User: How does an antibody grip a surface where acidic side chains lie among exposed hydrophobic ones? My target is a largely helical site on an SF0329 family protein from Clostridioides.

Target: MVNKNGFFNEFDFYEAVNICLNISIEDAIKSYNILVKSLVMLDKRLGKRRLKNIYEDIEKENNLVKKFYNIRVESENMILKKNA

Starting Fv: VH: EVQLQESGPSLVKPSQTLSLTCSVTGDSITNYYWSWIRKFPGNKLEYMGYINYDGSTYYHPSLKSRISITRDTSKNQYYLQLNSVTTEDTATYYCARPGGDYWGQGTSVTVSS VL: DIVLTQSPATLSVTPGDSVSLSCRASQSVRSLLHWYQQKSHESPRLLIKYAKILSSGIPSRFSGSGSGTDFTLSINSVETEDFGMYFCQQDYTKSLTFGGGTKLEIK

In silico complex, binder last:
């Protein structure tokens, strides 16, 4: 995880995990905490249909959120296209 | 750890622009949304706006015509400009990381002739 | 804008009393409601996040409950350091708002 030269510290990471375990995936997706948003991309409660539906929103997100999203999509063997 | 510190003038004349700086250490301002909040006499808090990790901004509608939030990522600082101030803008101004327990100490600004 | 209405405006209590502070939202904010304490001459301090999650370092006498539009901050056995202002805050919408505050004061 990232905690180097002031990017993210271990304390912020553990707090984000605790938040993700204690709130709904929809509340986590809306959170302004980018660690929470990033971690929820890996949550099994967030299914393939929902992952497709948020694609364009994720394209506008912080690079860390996008990285976690792409890891999840790749692990699920999904093919994504721009919404028409 | 993460620290935020406001700096700027404590006295501004009506019709002038209030300019404040938030200096951030222990975190990169490109990692989060970074906010300006003010506390009026009478203990009321107003969320003024924020700057996103990508540099885009959100402003409270009541301030949208007068407010600007900008940043300098090389200095790890972000800024508040509030144009055309009146005595009603007298408040303590805070910078803060959103959803967070990270606030600056606040800087008291009086708008007076 | 989502209006957060806090009641009562002032709550006068004796140390040792247990109290509840109310925050009502004009529309659902789901669980995206947070509680802050602000003592005189201090910056706000986050007490409760996401309606119910106790922030790190906050004593267990503080707790939060509710979802949707009705939220409660509870303090079990108020201590002298607990007196001050309490604010709820929502970040469900981009137009983040604070409640008007409850002043907790010694009787």
């Amino acid at each position: 995880m990232v905690n180097k030269n002031g990017f993210f510290n271990e304390f912020d990471f553990y707090e984000a995990v605790n938040i993700c375990l204690n709130i709904s995936i929809e509340d986590a997706i809306k959170s302004y905490n980018i660690l929470v948003k990033s971690l929820v991309m890996l949550d099994k409660r967030l299914g393939k249909r929902r992952l497709k539906n948020i694609y364009e929103d994720i394209e506008k997100e912080n690079n860390l959120v996008k990285k976690f999203y792409n890891i999840r999509v790749e692990s699920e063997n999904m093919i994504l296209k721009k919404n028409a | 750890e993460v620290q935020l510190q406001e700096s700027g003038p404590s006295l501004v004349k009506p019709s002038q622009t209030l300019s404040l700086t938030c200096s951030v250490t222990g975190d990169s301002i490109t990692n989060y949304y970074w906010s300006w909040i003010r506390k009026f006499p009478g203990n009321k808090l107003e969320y003024m706006g924020y700057i996103n990790y990508d540099g885009s901004t959100y402003y409270h509608p009541s301030l949208k015509s007068r407010i600007s939030i900008t940043r300098d990522t090389s200095k790890n600082q972000y800024y508040l400009q509030l144009n055309s101030v009146t005595t009603e803008d007298t408040a303590t101004y805070y910078c803060a990381r959103p959803g967070g327990d990270y606030w600056g100490q606040g800087t008291s600004v009086t708008v007076s002739s | 804008d989502i209006v957060l209405t806090q009641s009562p405006a002032t709550l006068s209590v004796t140390p040792g009393d247990s109290v509840s502070l109310s925050c009502r939202a004009s529309q659902s904010v789901r669980s995206l409601l947070h509680w802050y304490q602000q003592k005189s001459h201090e910056s706000p301090r986050l007490l409760i996040k996401y309606a119910k999650i106790l922030s790190s370092g906050i004593p267990s006498r503080f707790s939060g409950s509710g979802s949707g539009t009705d939220f409660t901050l509870s303090i079990n056995s108020v201590e002298t350091e607990d007196f001050g202002m309490y604010f709820c805050q929502q970040d469900y919408t981009k137009s983040l708002t604070f409640g008007g505050g409850t002043k907790l004061e010694i009787k």

Expert: It has to cover the greasy patches without stranding the charges. Initially, VH R97, VL K49 and VL R30 form salt bridges with target D12, E15 and D27 respectively, while tyrosines meet target F8, I19 and Y32. Numbering is sequential along each chain. All structures and binding outcomes here are computed, not measured.

User: In the first round, does VH Y32M with VH Y33F improve on the parent sequence, meaning the best design so far?

Expert: No, predicted binding is on a par, so neither is kept. VH M32 still touches target F8 and adds L35, while VH F33 shifts from target Y32 to I34. One hydrophobic arrangement seems to replace another of similar worth.

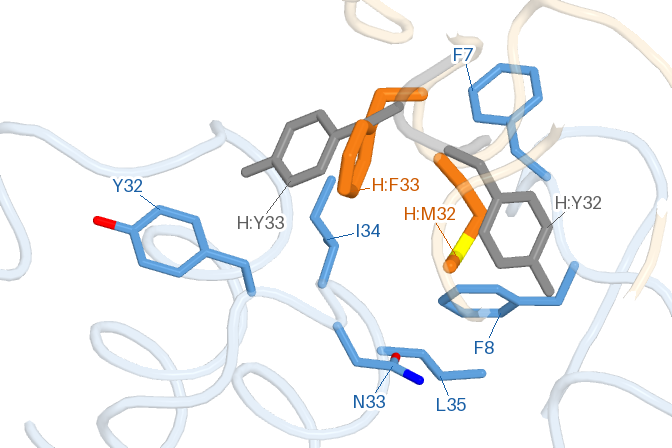
VH Y32M and Y33F near target F8, Y32, I34 and L35, with old side chains gray, new ones orange and target residues blue. Only one of the repeated predictions is pictured each time, with dashes for its possible hydrogen bonds; some don't hold up in repeat predictions, and the text doesn't count them.

User: Suppose someone swaps in VH Y50F, VL S31T and VL Y50F. Is that an upgrade?

Expert: No, more of a wash in the prediction. VL T31 preserves the hydrogen bond to target D27. VL F50 loses the one to target S31 but still covers I19 and I23, suggesting that the ring matters more than its hydroxyl. VH Y50 has little contact to lose.

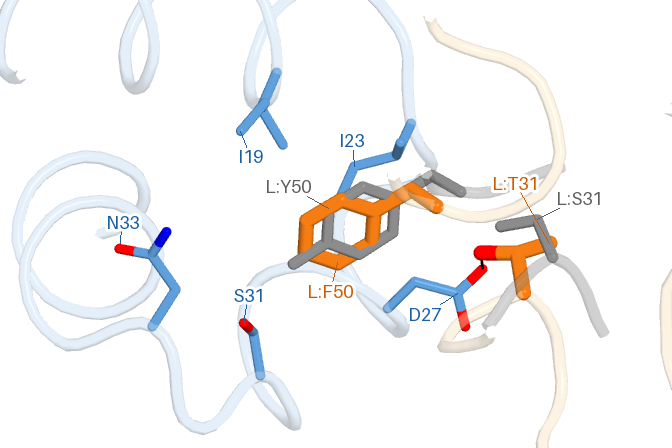
VL Y50F and S31T beside target I19, I23, D27 and S31.

User: What is the expected effect of VH Y33V with VL Y92D?

Expert: They are expected to diminish binding. In the parent sequence, these tyrosines rest against target Y32 and K30 respectively. Losing both rings may be costly, but the variant has no reliable modelled position to confirm that.

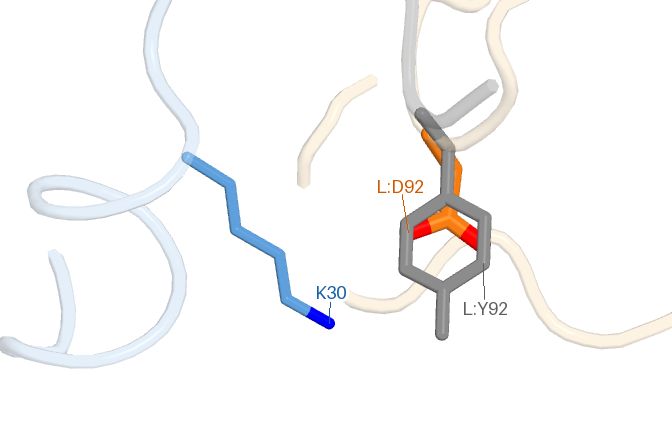
VL Y92D with target K30.

User: I only want variants that improve binding. Does VH N31K with VH Y53M and VL Y50N qualify?

Expert: It doesn't; predicted binding goes down. The replaced side chains hydrogen-bond to the target's F7 backbone, E61 and S31 respectively, and VL Y50 also covers target I19 and I23. The new complex is too uncertain to show which loss matters.

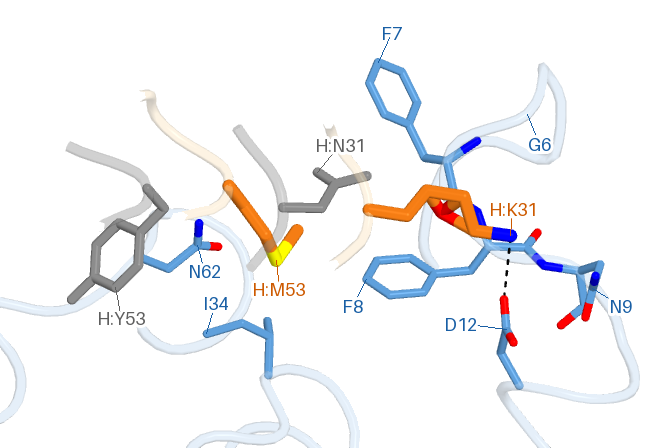
VH N31K and Y53M with target F7, F8 and N62.

User: Quick check on VH Y53F with VH P98L: gain, loss or wash?

Expert: A predicted gain, and both enter the parent sequence. VH L98 settles against target Y32, which proline only grazes. VH F53 gives up hydrogen bonds to target E61 and N62 yet stays against both. Better burial of the target tyrosine is a plausible reason, though neither substitution is tested alone.

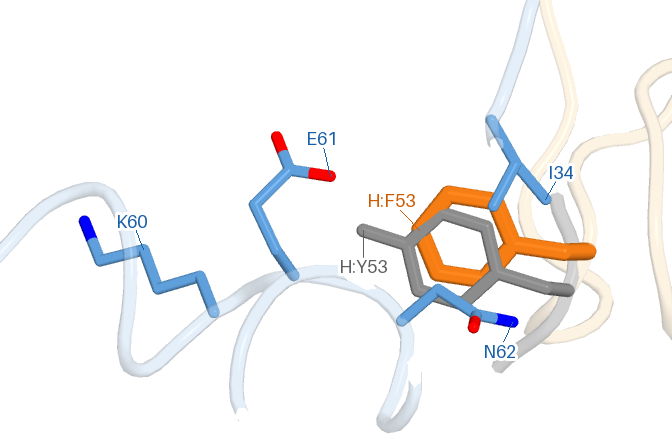
VH Y53F near target I34, E61 and N62.

User: Would you expect VH Y33G with VL S56P to help engagement?

Expert: No, modelled engagement seems unaffected. VH G33 loses target Y32, while VL P56 keeps target F11 and adds E15. Either the changes offset each other or the VH Y33 ring is dispensable here.

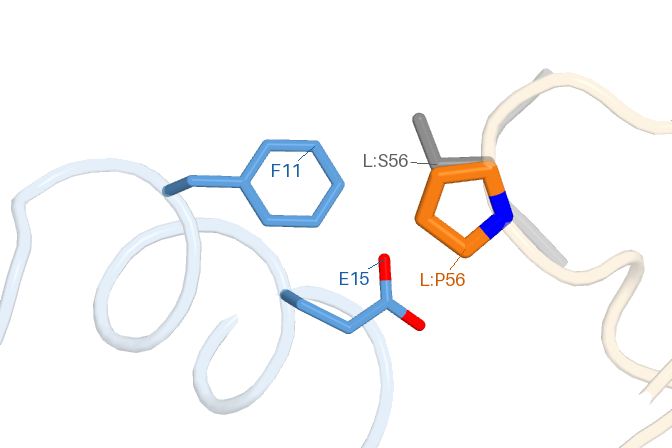
VL S56P beside target F11 and E15.

User: Compared with the parent sequence, does VH N52S with VH D101N improve binding?

Expert: Yes, predicted binding improves, and both are carried forward. VH D101, in CDR-H3, holds a negative charge near target D12. Asparagine is similar in size but neutral, and donates a hydrogen bond to target E15. Relief of repulsion is a likely explanation, although VH N52S, with no stable contact before or after, could contribute indirectly.

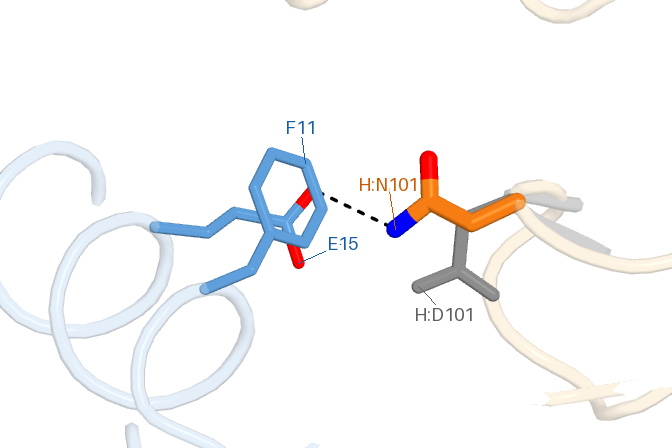
VH D101N beside target F11 and E15.

User: Would swapping in VH Y33E and VH Y50H be an upgrade?

Expert: No, a predicted downgrade. Both tyrosines now lean on target Y32 in the parent sequence. VH E33 meets target I34 instead, and VH H50 finds no lasting partner. Uncovering the target ring while placing a carboxylate beside isoleucine is probably a poor trade.

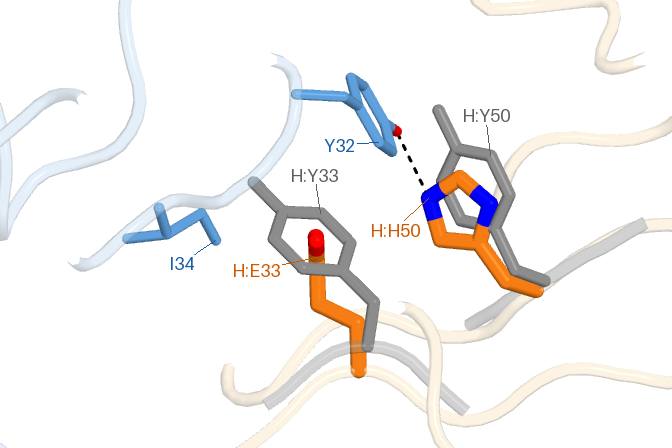
VH Y33E and Y50H near target Y32 and I34, with the old binder overlaid on the new pose.

User: Briefly, what should VH Y32N with VH F53Q do?

Expert: The pair is expected to weaken binding. VH N32 loses the tyrosine's contact with target F8 and its hydrogen bond to D12. VH Q53 hydrogen-bonds to target N62 but leaves I34 and E61, and neighbouring contacts with target Y32 also go. Amides seem unable to replace the broad faces of these rings.

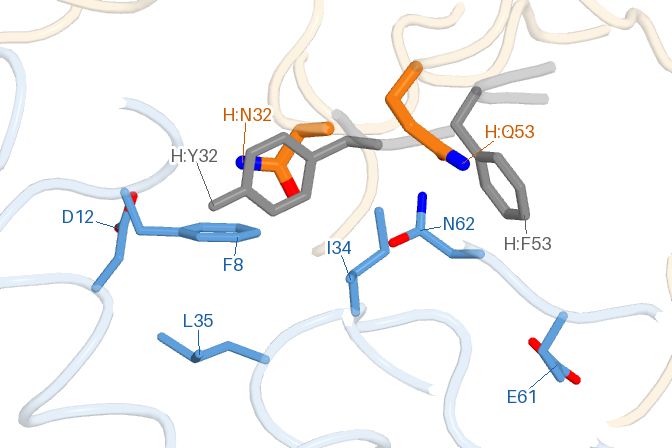
VH F53Q and Y32N among target F8, D12, I34 and N62.

User: Does a round with VH Y32F, Y33F and Y50K qualify as an improvement?

Expert: It doesn't; computed binding falls sharply. Both phenylalanines keep their ring contacts, but VH F32 cannot hydrogen-bond to target D12. VH K50 scarcely reaches target Y32, VH L98 slips off it, and VH N101 loses target E15. The damage appears to spread beyond the substituted positions.

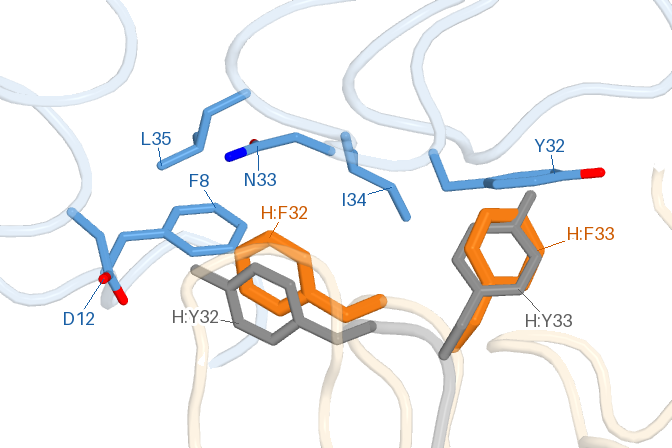
VH Y32F and Y33F near target F8, D12 and Y32.

User: VL Y50H with VL I53S: gain, loss or wash?

Expert: A large predicted loss. VL H50 still meets target I19 and I23 but drops the bond to target S31, and VL S53 leaves I19 and only brushes N22. Since the variant with VL F50 tolerates losing that bond, thinner hydrophobic cover is the likelier cause. VL R30 also ends up near the like charge of target K30.

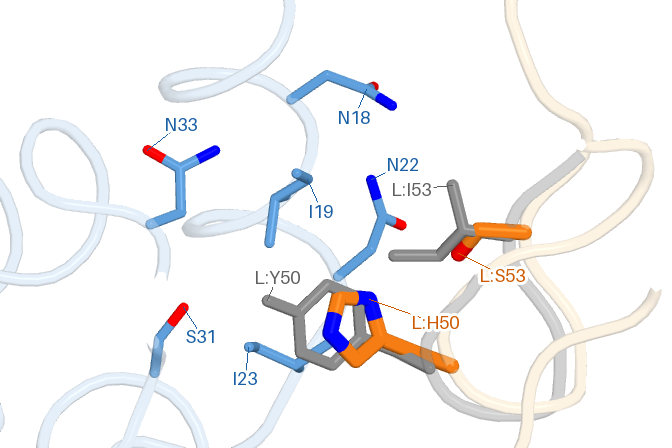
VL Y50H and I53S against target I19, N22, I23 and S31.

User: Should VH N31I, VH N101I and VL Y92G help the binder engage?

Expert: No, predicted engagement is about the same. VH I31 adds contacts with target F7 and N62, VH I101 trades the target E15 bond for contact with F11, and VL G92 lets go of target K30. Gains and losses may cancel.

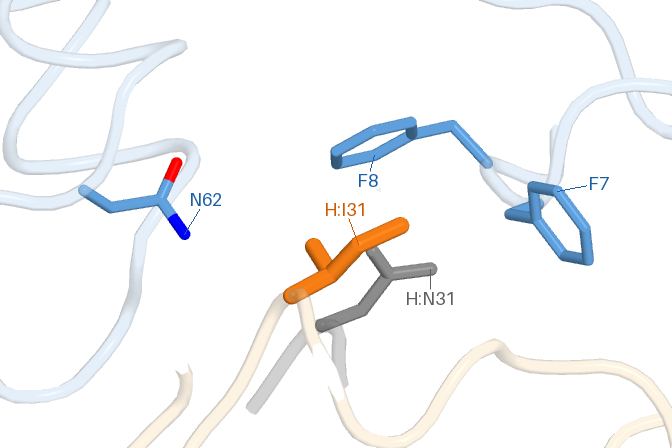
VH N31I beside target F7, F8 and N62.

User: Does the version with VH W34Y, VH Y58S and VL L96P bind better than the parent sequence?

Expert: No, it is modelled as comparable. Neither VH position holds the target before or after, and VL L96 has only a glancing contact with target Y32 to lose, which may explain the indifference.

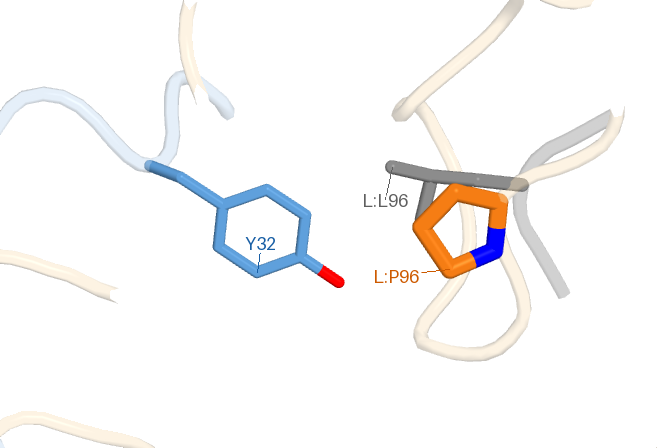
VL L96P near target Y32.

User: Suppose VH N101G, VL Y50M and VL S56P go in. An upgrade?

Expert: No, a steep predicted downgrade. They remove the amide that bonds to target E15 and the ring over target I19 and I23. VL S56P also appears in a neutral round, so the other two are likelier causes, but no dependable structure emerges to check.

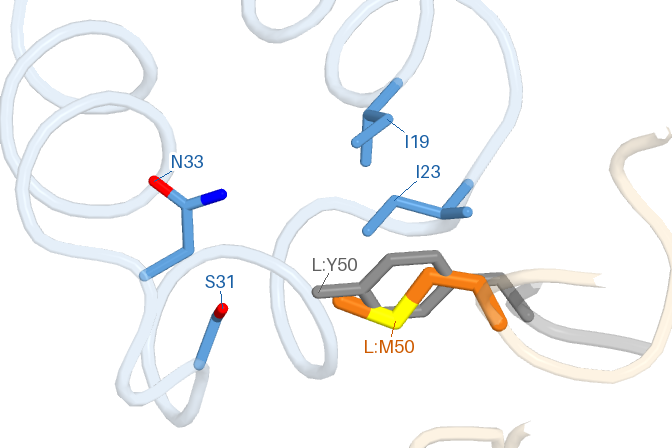
VL Y50M with target I19, I23 and S31.

User: What effect is expected from VH Y33W with VL D91Y?

Expert: Binding is expected to diminish greatly. Both new rings touch target Y32, and the tryptophan adds I34, while VH Y50 loses target Y32 and VL R30 its bond to target S24. Crowding is possible, but the contacts do not explain so large a drop.

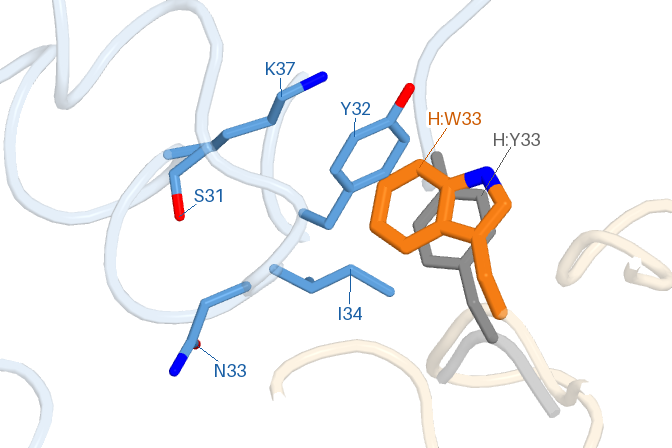
VH Y33W near target Y32 and I34.

User: If I can only afford improvements, does VH R97S with VH L98P and VL D91Y make the cut?

Expert: It doesn't; predicted binding drops a long way. Serine cannot form the salt bridge with target D12, and proline removes the leucine lying against target Y32. VL D91Y again accompanies a large loss, but it is never isolated, and this variant cannot be placed on the target with confidence.

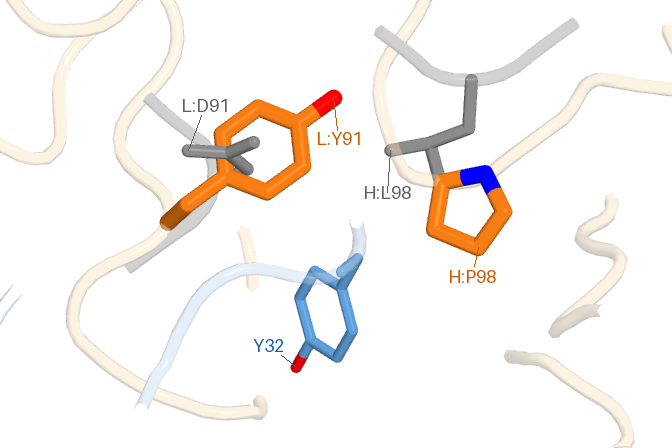
VL D91Y and VH L98P around target Y32.

User: And VH R97K, VL L32F and VL S56R: gain, loss or wash?

Expert: A large predicted gain, and all three are kept. VL F32 spans target D27, K30 and S31, where the parent's leucine meets only K30. VL R56 stays on target F11. VH K97 gives up the salt bridge with target D12, but VH D27 no longer sits near that acid, and VH Y32 and Y33 both gain target I34. Broader packing and less repulsion may outweigh the lost bridge, though the credit belongs to the set.

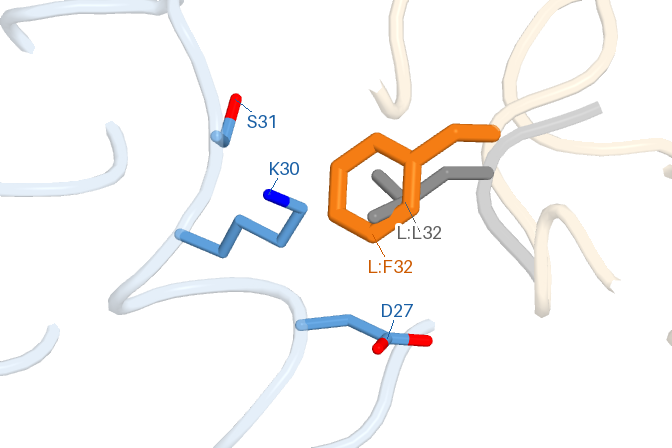
VL L32F against target D27, K30 and S31.

User: Which design comes out best overall?

Expert: That one, carrying VH N52S, Y53F, R97K, P98L and D101N with VL L32F and S56R. It is predicted to bind far better than the start, with a confidently modelled interface.

Final Fv: VH: EVQLQESGPSLVKPSQTLSLTCSVTGDSITNYYWSWIRKFPGNKLEYMGYISFDGSTYYHPSLKSRISITRDTSKNQYYLQLNSVTTEDTATYYCAKLGGNYWGQGTSVTVSS VL: DIVLTQSPATLSVTPGDSVSLSCRASQSVRSFLHWYQQKSHESPRLLIKYAKILSRGIPSRFSGSGSGTDFTLSINSVETEDFGMYFCQQDYTKSLTFGGGTKLEIK

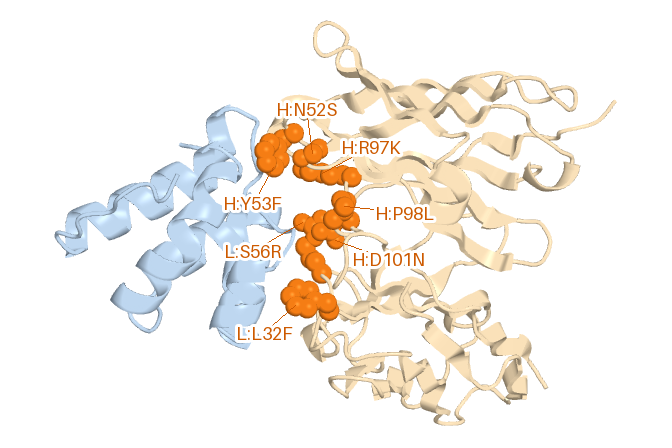
The whole final complex, with the target pale blue, the binder pale orange and side chains that differ from the start as orange spheres.

User: So what does this target want from a binder?

Expert: The predictions favor broad hydrophobic cover. That means an aromatic ring at VL 50 and isoleucine at VL 53 over target I19, and rings at VH 32 and VH 53 around target F8, I34 and N62. Leucine at VH 98 and tyrosine at VH 50 flank target Y32, while phenylalanine at VL 32 lies along target D27 to S31. VH 33 is more forgiving.

Around the acids, they favor hydrogen-bond donors and positive partners: VH Y102 for target D12, VL K49 for target E15, and VL R30 and S31 for target D27. A neutral side chain such as asparagine suits VH 101, and the salt bridge from VH 97 appears optional.

Because the substitutions come in groups, the warnings are inferences. The predictions argue against an acid at VH 101, small polar replacements over target I19, and stripping the cover from target Y32 or crowding it with a ring at VL 91.